A two-helix minibinder against a SigE family sigma factor, mutant by mutant

The target is a SigE family RNA polymerase sigma factor from Actinomycetes, or possibly one domain of it. Sigma factors guide RNA polymerase to promoters. Structures and changes in binding alike are computed, not measured, so whether any design here really binds is unknown.

Target sequence: MTDQDAATAFTEYFAARQTWLRGVAYMLCQDWHRADDLLQTTAMRLYARWPRADRIENLDAYARKILVNTFLAEQRSPWWKRVIPHWENTDGAVEAPDPSDALDLRAALAALPPRQRATVILRYYDELSVLEVAEILGCAPGTVKSQTARALTALRRTLTDEDAAADLAPATFTLINSARTAVHVEGSKP
Starting design, 64 residues: NEEEEESEEEKEQMIEFMAIILLLMEQMIIDKIRNSSGGSDSEEILEEIERYERYRERFLKRLQ

Backbone model:
């Protein structure tokens, strides 16, 4: 009813979804500082609409749409993408790289065109349907399917490269190979 | 022998992407722990671990 009551309701809403939305933001940006900036802008934009929140049919879907569209708009402003990560500026000494495959995969994900990256993250991290992703991105369901196929083709090159696979941690390597074997190789049912 | 169906390709894609997402979620959690400043981050880290474990359970179920 009052402006104070609306601010309290917004704060409670956003706090309850903050971990989820930060996870999506991290998957898009692959950097917690950029993810926090994205989340902050998303919160500001959602709060601007908060006096009319009772008119919004699915508030979680709307928040997700703001997050993703903010991300895509920032990708059209390349200086944000080219800013040197704070960790390089904070400490000149770098520990030996973790041998985990996640580092190479993060680079492969970051190399995807931004809409393909958003499509994959929404489809598979956030587990949305093709139709739900199409609505968020403002495109046809066929576009969602084609963007997914292109993204997988690019990511498969990273995962199926024998040199990259040899660098994987044993547990990670087992997980990826089990997924591939279960689908491709172990169809040996009489 | 109709071993090749659209559902098999979609099943393969789903499994491959879920494996990719699991690896990324592991890195996300590790990075969160490294950047942790204490108490309030502990609850968020536990929530992400729980989400990871539930995702991993669904992934393993699809491998059956």
């Amino acid at each position: 009813m009052t402006d104070q009551d609306a601010a309290t309701a917004f704060t409670e809403y956003f706090a309850a979804r903050q971990t989820w939305l930060r996870g999506v933001a991290y998957m898009l940006c692959q950097d917690w500082h950029r993810a926090d900036d994205l989340l902050q802008t998303t919160a500001m934009r959602l709060y601007a609409r908060w006096p009319r929140a009772d008119r919004i049919e699915n508030l979680d879907a709307y928040a997700r749409k703001i997050l993703v569209n903010t991300f895509l708009a920032e990708q059209r402003s390349p200086w944000w993408k080219r800013v040197i990560p704070h960790w390089e500026n904070t400490d000149g000494a770098v520990e030996a790289p973790d041998p985990s495959d996640a580092l190479d995969l993060r680079a492969a994900l970051a190399a995807l065109p931004p809409r393909q990256r958003a499509t994959v993250i929404l489809r598979y991290y956030d587990e949305l349907s093709v139709l739900e992703v199409a609505e968020i991105l403002g495109c046809a369901p066929g576009t969602v399917k084609s963007q997914t196929a292109r993204a997988l083709t690019a990511l498969r090159r990273t995962l199926t490269d024998e040199d990259a696979a040899a660098d994987l941690a044993p547990a990670t390597f087992t997980l990826i190979n089990s997924a591939r074997t279960a689908v491709h190789v172990e169809g040996s049912k009489p | 022998n109709e071993e090749e169906e659209e559902s098999e390709e979609e099943k393969e894609q789903m499994i491959e992407f879920m494996a990719i997402i699991l690896l990324l979620m592991e890195q996300m959690i590790i990075d969160k722990i490294r950047n942790s400043s204490g108490g309030s981050d502990s609850e968020e880290i536990l929530e992400e671990i729980e989400r990871y474990e539930r995702y991993r359970e669904r992934f393993l179920k699809r491998l059956q």

The binder lays two helices on the target. On helix 1, F17 packs on the target's V120, Y124, T148 and L152, and L24 packs on M27, L105, R106 and L109. E16 and D31 form salt bridges with the target's R156 and R106. On helix 2, E44 pairs with R22 and R58 with E127, while Y55 packs on Y124 and E127. Each mutant is built on the running best, at first this starting design, and replaces it only if predicted to bind better.

1. The first mutant carries Q13E on helix 1, with R51H and Y55S on helix 2. It ranks lower in the prediction, so the starting design remains the running best. E13 still packs on the target's L152. R51 hydrogen-bonds to Y125, whereas H51 bonds to that residue's backbone and packs on it. Y55 packs on Y124 and E127 and bonds to the backbone of Y124; S55 keeps only a hydrogen bond to E127. Losing a large aromatic side chain may be part of the cost, though the mutations are not separated.

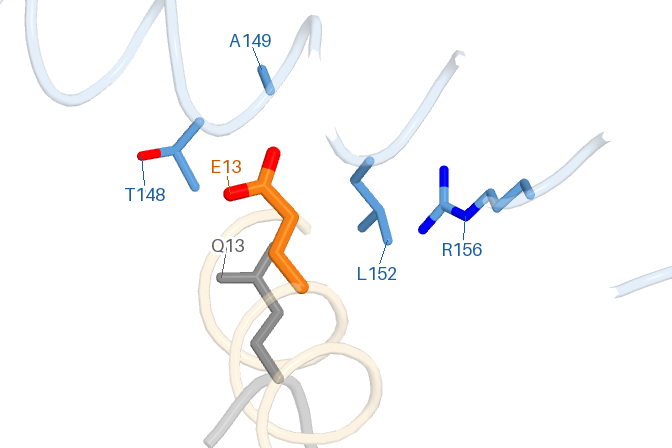
Q13E, with the old side chain in gray, the new one in orange and the target's T148, A149, L152 and R156 in blue. Each close-up shows one of several predicted models, with close polar atoms joined by dashes; a bond that most other predictions lack is treated as absent in the text.

2. This mutant combines E12Y, I15Y, F17D and N35V, all on helix 1. The modelled interaction gets far weaker, and the running best is unchanged. E12 packs on the target's V183 and I15 on A179, but neither tyrosine holds a steady contact. D17 loses V120 and T148, keeps Y124 and L152, and gains a salt bridge with R156. V35 gains packing on W32, and the whole binder shifts. A charged side chain probably suits the mostly nonpolar surroundings of position 17 poorly, despite its new salt bridge.

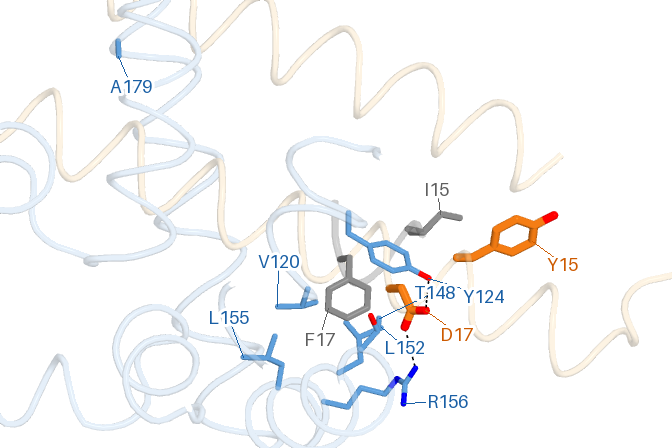
F17D and I15Y, with the target's V120, Y124, T148, L152, L155, R156 and A179.

3. Here the mutations are E12Y on helix 1 and E44S and L63H on helix 2. The mutant comes out far behind in the prediction and is set aside. Y12 again loses V183. E44 has a salt bridge with the target's R22, while S44 only grazes T19 and R22. L63 lightly touches S178, A179 and A182; H63 touches nothing steadily. Serine, short and uncharged, cannot replace the pairing with R22, which may contribute, but these contacts look too modest to explain so large a drop.

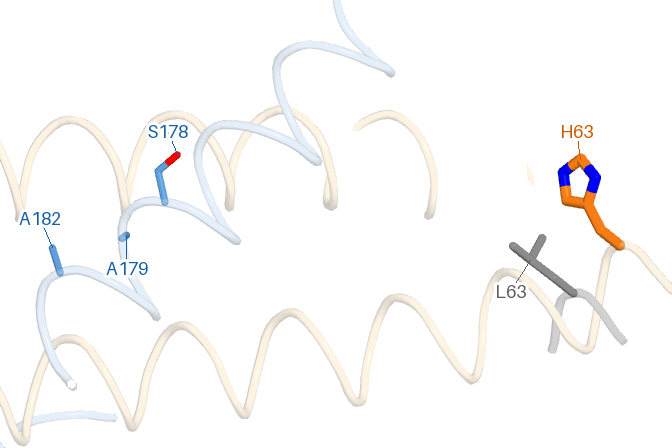
L63H, with the target's S178, A179 and A182.

4. F17L on helix 1 joins E48Y and R51H on helix 2. The mutant is predicted to strengthen binding, and all three mutations carry forward in a new running best. L17 keeps Y124 and L152 but gives up V120 and T148. E48 packs only on the target's T19; Y48 packs on T19, G23 and W32 and hydrogen-bonds to the backbone of T19 and G23. H51 packs on W20 and Y125 in place of R51's hydrogen bond to Y125. Y48's larger aromatic surface is a likely source of the gain, though nothing isolates it.

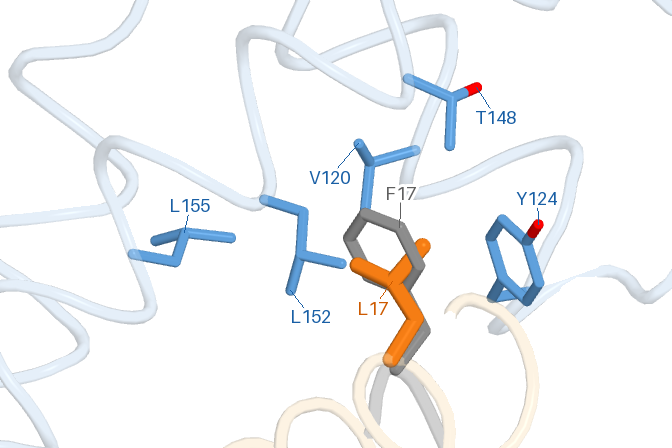
F17L, with the target's V120, Y124, T148, L152 and L155.

5. A19G and N35Q on helix 1 are paired with Y52R and F59Y on helix 2. Binding is predicted to weaken greatly, and the running best stays. The model cannot settle on a placement, so no new contacts can be read. Beforehand, F59 packs on the target's L175, A19 lightly touches L175 and A179, N35 grazes W32, and Y52 has no steady contact. These contacts do not explain the result.

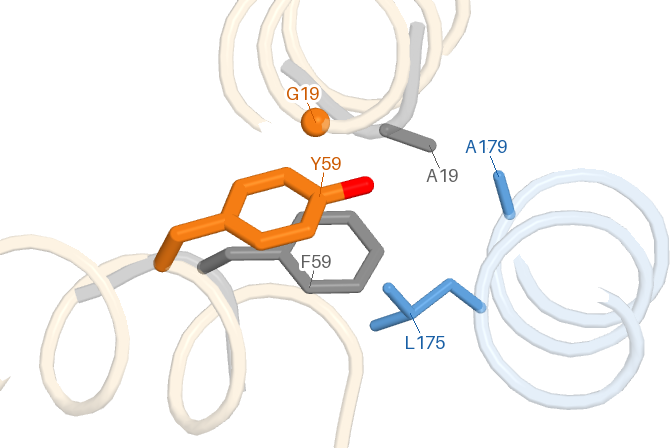
F59Y and A19G laid onto the earlier design's pose, with the target's L175 and A179.

6. The mutations are E4H in the leading loop, M14E on helix 1 and E44Q on helix 2. Predicted binding is about level, so the running best is kept. Position 4 has no steady contact either way, and E14 still packs on the target's Y124, as M14 does. Q44 exchanges the salt bridge with R22 for a hydrogen bond and stays packed on T19. A polar glutamine probably stands in adequately for glutamate here.

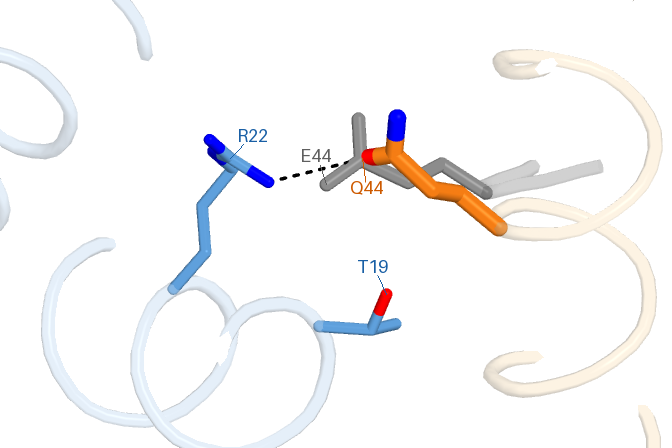
E44Q, with the target's T19 and R22.

7. This mutant has E6M in the leading loop, L24A and N35Q on helix 1, and Y55I on helix 2. It ranks higher in the prediction and becomes the running best, carrying all four mutations. Position 6 stays free of contact. A24 keeps only M27, giving up L105, R106 and L109. Q35 packs on W32, which N35 only grazes. I55 packs on Y125 and E127, losing Y124. The unmutated E2 gains a salt bridge with the target's R123, packing on S129 and a hydrogen bond to the backbone of V130. That new charge pairing may help, but which mutation brings it is unclear.

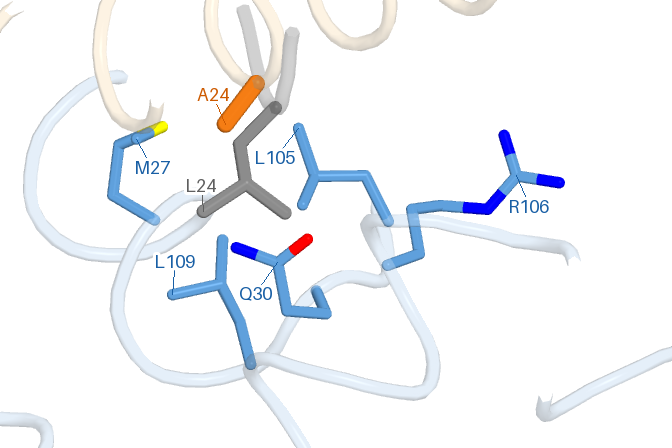
L24A, with the target's M27, Q30, L105, R106 and L109.

8. Q27I on helix 1 comes with E47Q and L63A on helix 2. The modelled interaction is essentially unchanged, and the running best stands. I27 packs on the target's L105, where Q27 only brushes Y26 and R106. Q47 still packs on T19, and A63 loses A182. The binder shifts: E10 loses K145 and E12 loses V183, while E26 gains T172 and I176. Gains and losses probably offset one another.

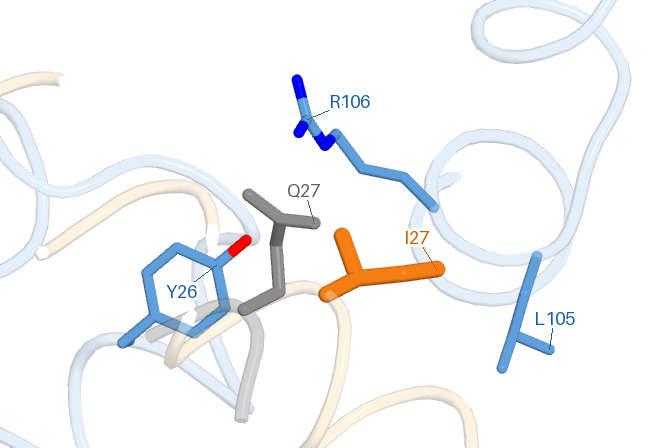
Q27I, with the target's Y26, L105 and R106.

9. Q13E, I15T, A19V and E26M all lie on helix 1. The mutant is predicted to diminish binding severely, and it is dropped. Its placement is unresolved, so only the old contacts are informative: Q13 on the target's A149 and L152, I15 on A179 and V183, A19 lightly on L175 and A179, and E26 lightly on L175. Threonine is more polar than isoleucine and may suit A179 and V183 less well, but nothing isolates it.

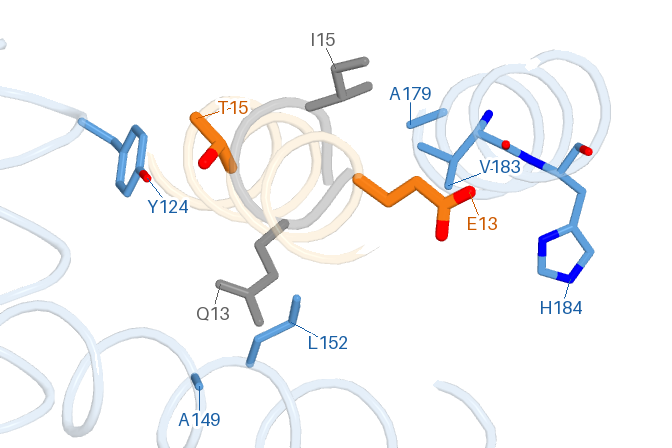
I15T and Q13E laid onto the earlier design's pose, with the target's Y124, A149, L152, A179, V183 and H184.

10. E12R, L17V and E26L on helix 1 accompany F59I on helix 2. The mutant falls far behind in the prediction, leaving the running best in place. R12 loses V183, and I59 loses L175 and A179. V17 keeps the target's Y124 and L152 but not V120. L26 gains packing on T172, L175 and I176, yet the pose shifts and E2 loses S129 and the backbone of V130. Valine's smaller side chain may cover this surface less well than leucine's.

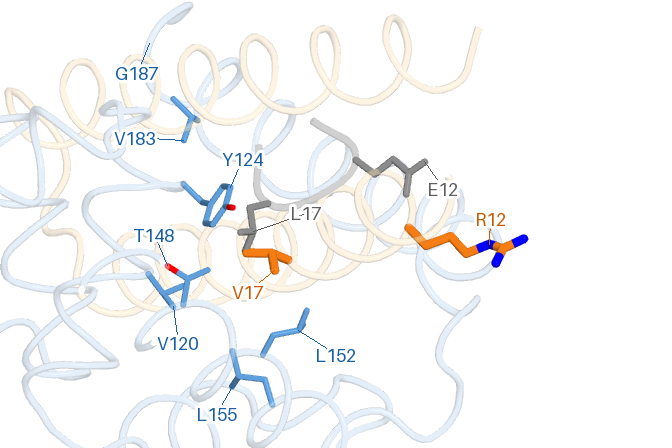
L17V and E12R, with the target's V120, Y124, T148, L152, L155, V183 and G187.

11. The mutations are E12K, Q13E and R34K on helix 1 and R58K on helix 2. Predicted binding barely differs, and the running best remains. K12 loses V183, while E13 keeps the target's A149 and L152. Position 34 makes no steady contact before or after. K58 keeps the salt bridge with E127, plausibly because lysine carries the same positive charge as arginine.

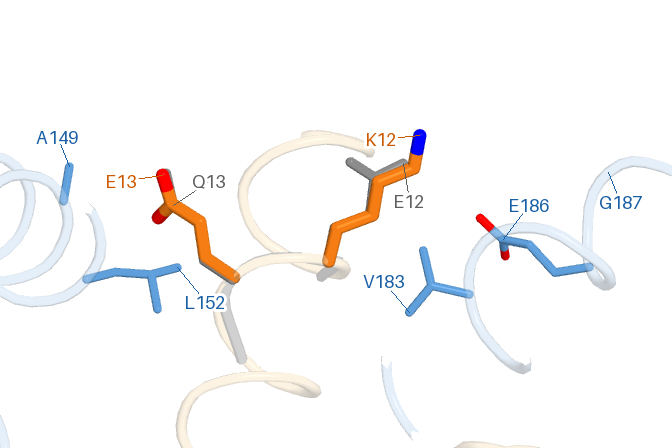
Q13E and E12K, with the target's A149, L152, V183, E186 and G187.

12. Q13E and Q27I on helix 1 are joined by F59Y on helix 2. The prediction places this mutant about even with the running best, which is retained. E13 keeps the target's L152 but loses A149, and I27 packs on L105. Y59 has no steady contact, whereas F59 packs on L175 and A179. Those two contacts may therefore matter less than they appear to.

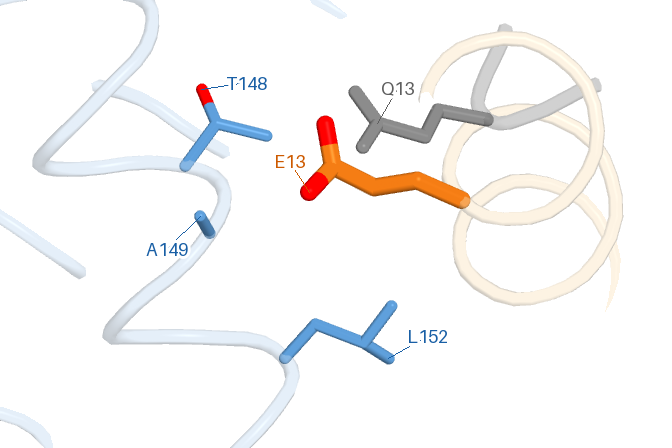
Q13E, with the target's T148, A149 and L152.

13. E2S in the leading loop, E10R and A24I on helix 1, and Q64L at the tail make up this mutant. Binding is predicted to weaken, so the running best holds. S2 loses R123, S129 and the backbone of V130. R10 loses E10's packing and salt bridge with the target's K145. I24 adds L105 and L109 to A24's contact with M27, and position 64 stays idle. Losing two salt bridges probably outweighs the added packing.

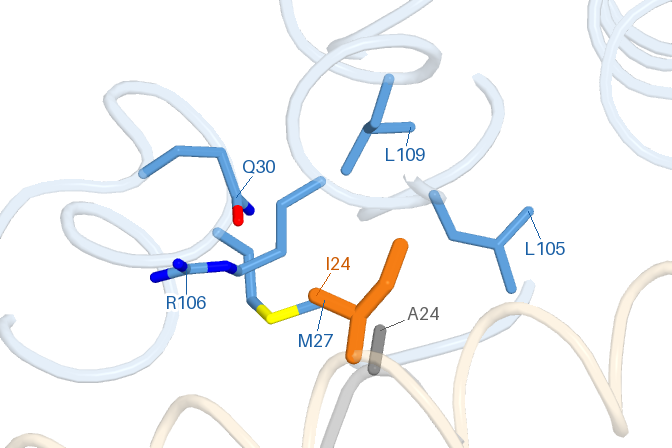
A24I, with the target's M27, Q30, L105, R106 and L109.

14. L23P, A24G and I30L on helix 1 come with Y48L on helix 2. The modelled interaction gets much weaker, and none of these mutations is kept. P23 holds on to the target's L105 but loses T172, L175 and I176. G24 merely grazes Y26 and M27, while L30 gains A179. L48 keeps T19 and W32 but loses G23 and the hydrogen bond to the backbone of T19. Proline commonly disrupts helices, so L23P is a likely contributor.

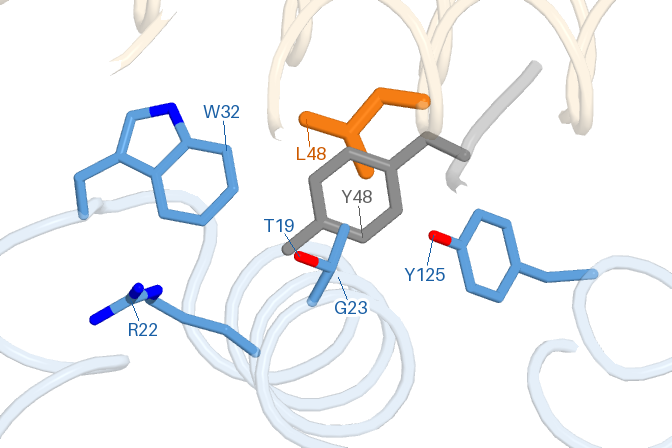
Y48L, with the target's T19, R22, G23, W32 and Y125.

15. E2A in the leading loop is combined with E10M, I15A and A24R on helix 1. This mutant ranks lower in the prediction, and the running best persists. A2 and M10 lose the contacts with R123, S129, V130 and K145, and A15 loses A179 and V183. R24 hydrogen-bonds to the target's Y26 and Q30 and packs on M27, R106 and L109. It also sets a positive charge beside R106, which may offset those gains.

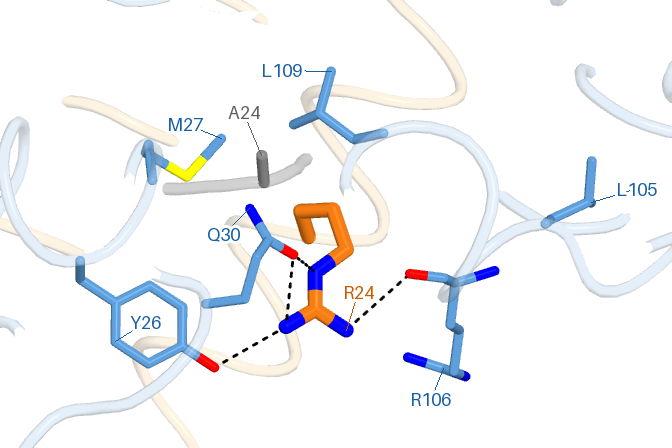
A24R, with the target's Y26, M27, Q30, L105, R106 and L109.

16. A19G on helix 1 joins E47Q, R58K and F59Y on helix 2. Predicted binding is nearly identical, so the running best stays put. Q47 keeps the target's T19 and K58 keeps E127, while G19 and Y59 lose their contacts with L175 and A179. A19G and F59Y also appear in mutant 5, and N35Q now belongs to the running best. That leaves Y52R as the chief suspect there, tentatively, since the backgrounds differ.

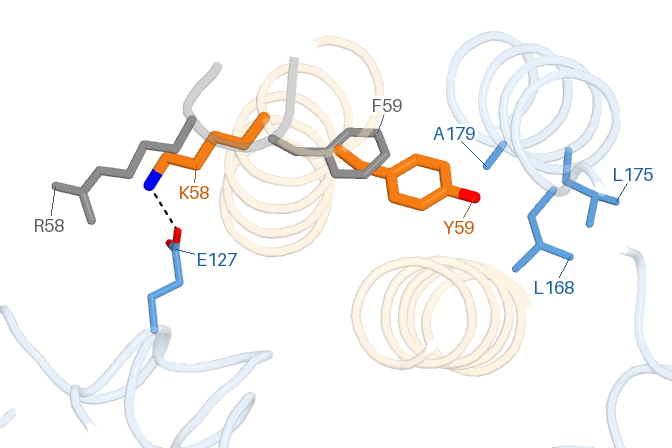
F59Y and R58K, with the target's E127, L168, L175 and A179.

17. M25L and E26L on helix 1 are made with E47D and F59L on helix 2. The mutant is predicted to weaken binding drastically, and the running best is untouched. No dependable placement emerges. In the running best, M25 packs on the target's M27 and Y125, E26 grazes L175, E47 packs on T19, and F59 packs on L175 and A179. Those contacts alone do not show which mutation does the damage.

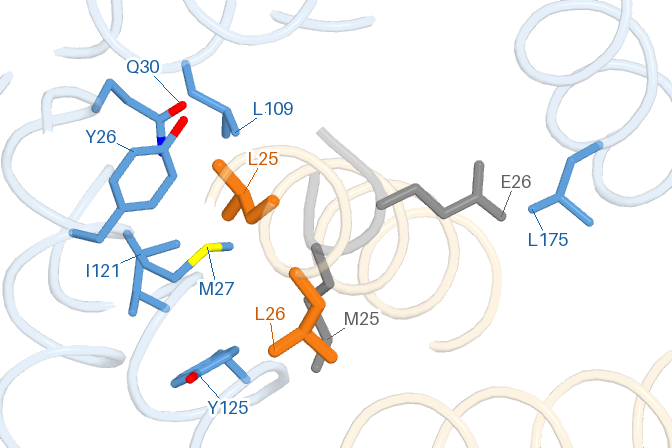
M25L and E26L laid onto the earlier design's pose, with the target's Y26, M27, Q30, L109, I121, Y125 and L175.

18. E2N in the leading loop accompanies E16I, I21L and M28H on helix 1. The mutant lands far behind in the prediction, again without a reliable placement, and is not adopted. E2 and E16 pair with the target's R123 and R156. I21 packs on M27, V120, Y124 and Y125; M28 packs on Y26, M27, W32 and Y125, and its backbone hydrogen-bonds to W32. Removing two negative charges that face arginines may contribute.

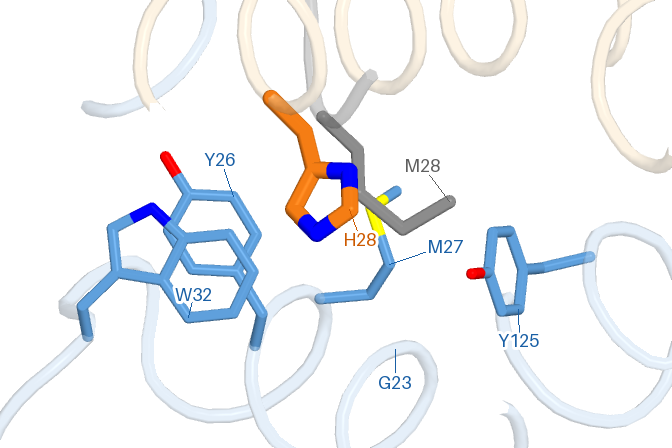
M28H, with the target's G23, Y26, M27, W32 and Y125.

The overall best is therefore the mutant from paragraph 7, with E6M, F17L, L24A, N35Q, E48Y, R51H and Y55I. It is predicted to bind far more strongly than the starting design.

Final design: NEEEEMSEEEKEQMIELMAIILLAMEQMIIDKIRQSSGGSDSEEILEYIEHYERIRERFLKRLQ

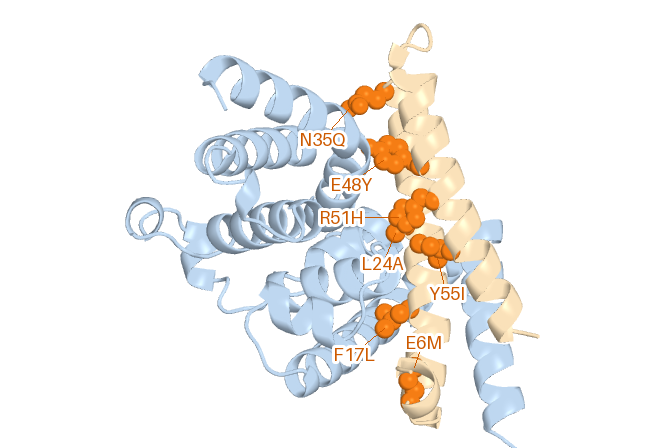
The whole final complex, with the target in pale blue, the binder in pale orange and the side chains that differ from the start as orange spheres.

What the predictions favor is a nonpolar helix 1 face flanked by matched charges. Leucine at 17 serves the surface around Y124 and L152; aspartate and valine there appear only in much weaker mutants. I15, L23, M25 and M28 also pack on the target, and every mutant that changes one of them ranks lower, though always alongside other mutations. Position 24 favors alanine over the isoleucine, glycine and arginine tried, with the same caveat.

Acidic side chains suit positions 2 and 16, facing R123 and R156. E10 pairs with K145, but mutants that lose this contact can hold level, so its role is less certain. Position 44 accepts glutamate or glutamine beside R22, and position 58 accepts arginine or lysine opposite E127. On helix 2, tyrosine at 48 and isoleucine at 55 belong to improved designs. Q13E, Q27I, E47Q and F59Y look tolerable.

The predictions advise against proline at 23 and, more tentatively, against leucine or methionine at 26, since each such mutant falls far behind in company with other mutations. New packing is no guarantee of a gain, especially when it costs a charge pairing elsewhere.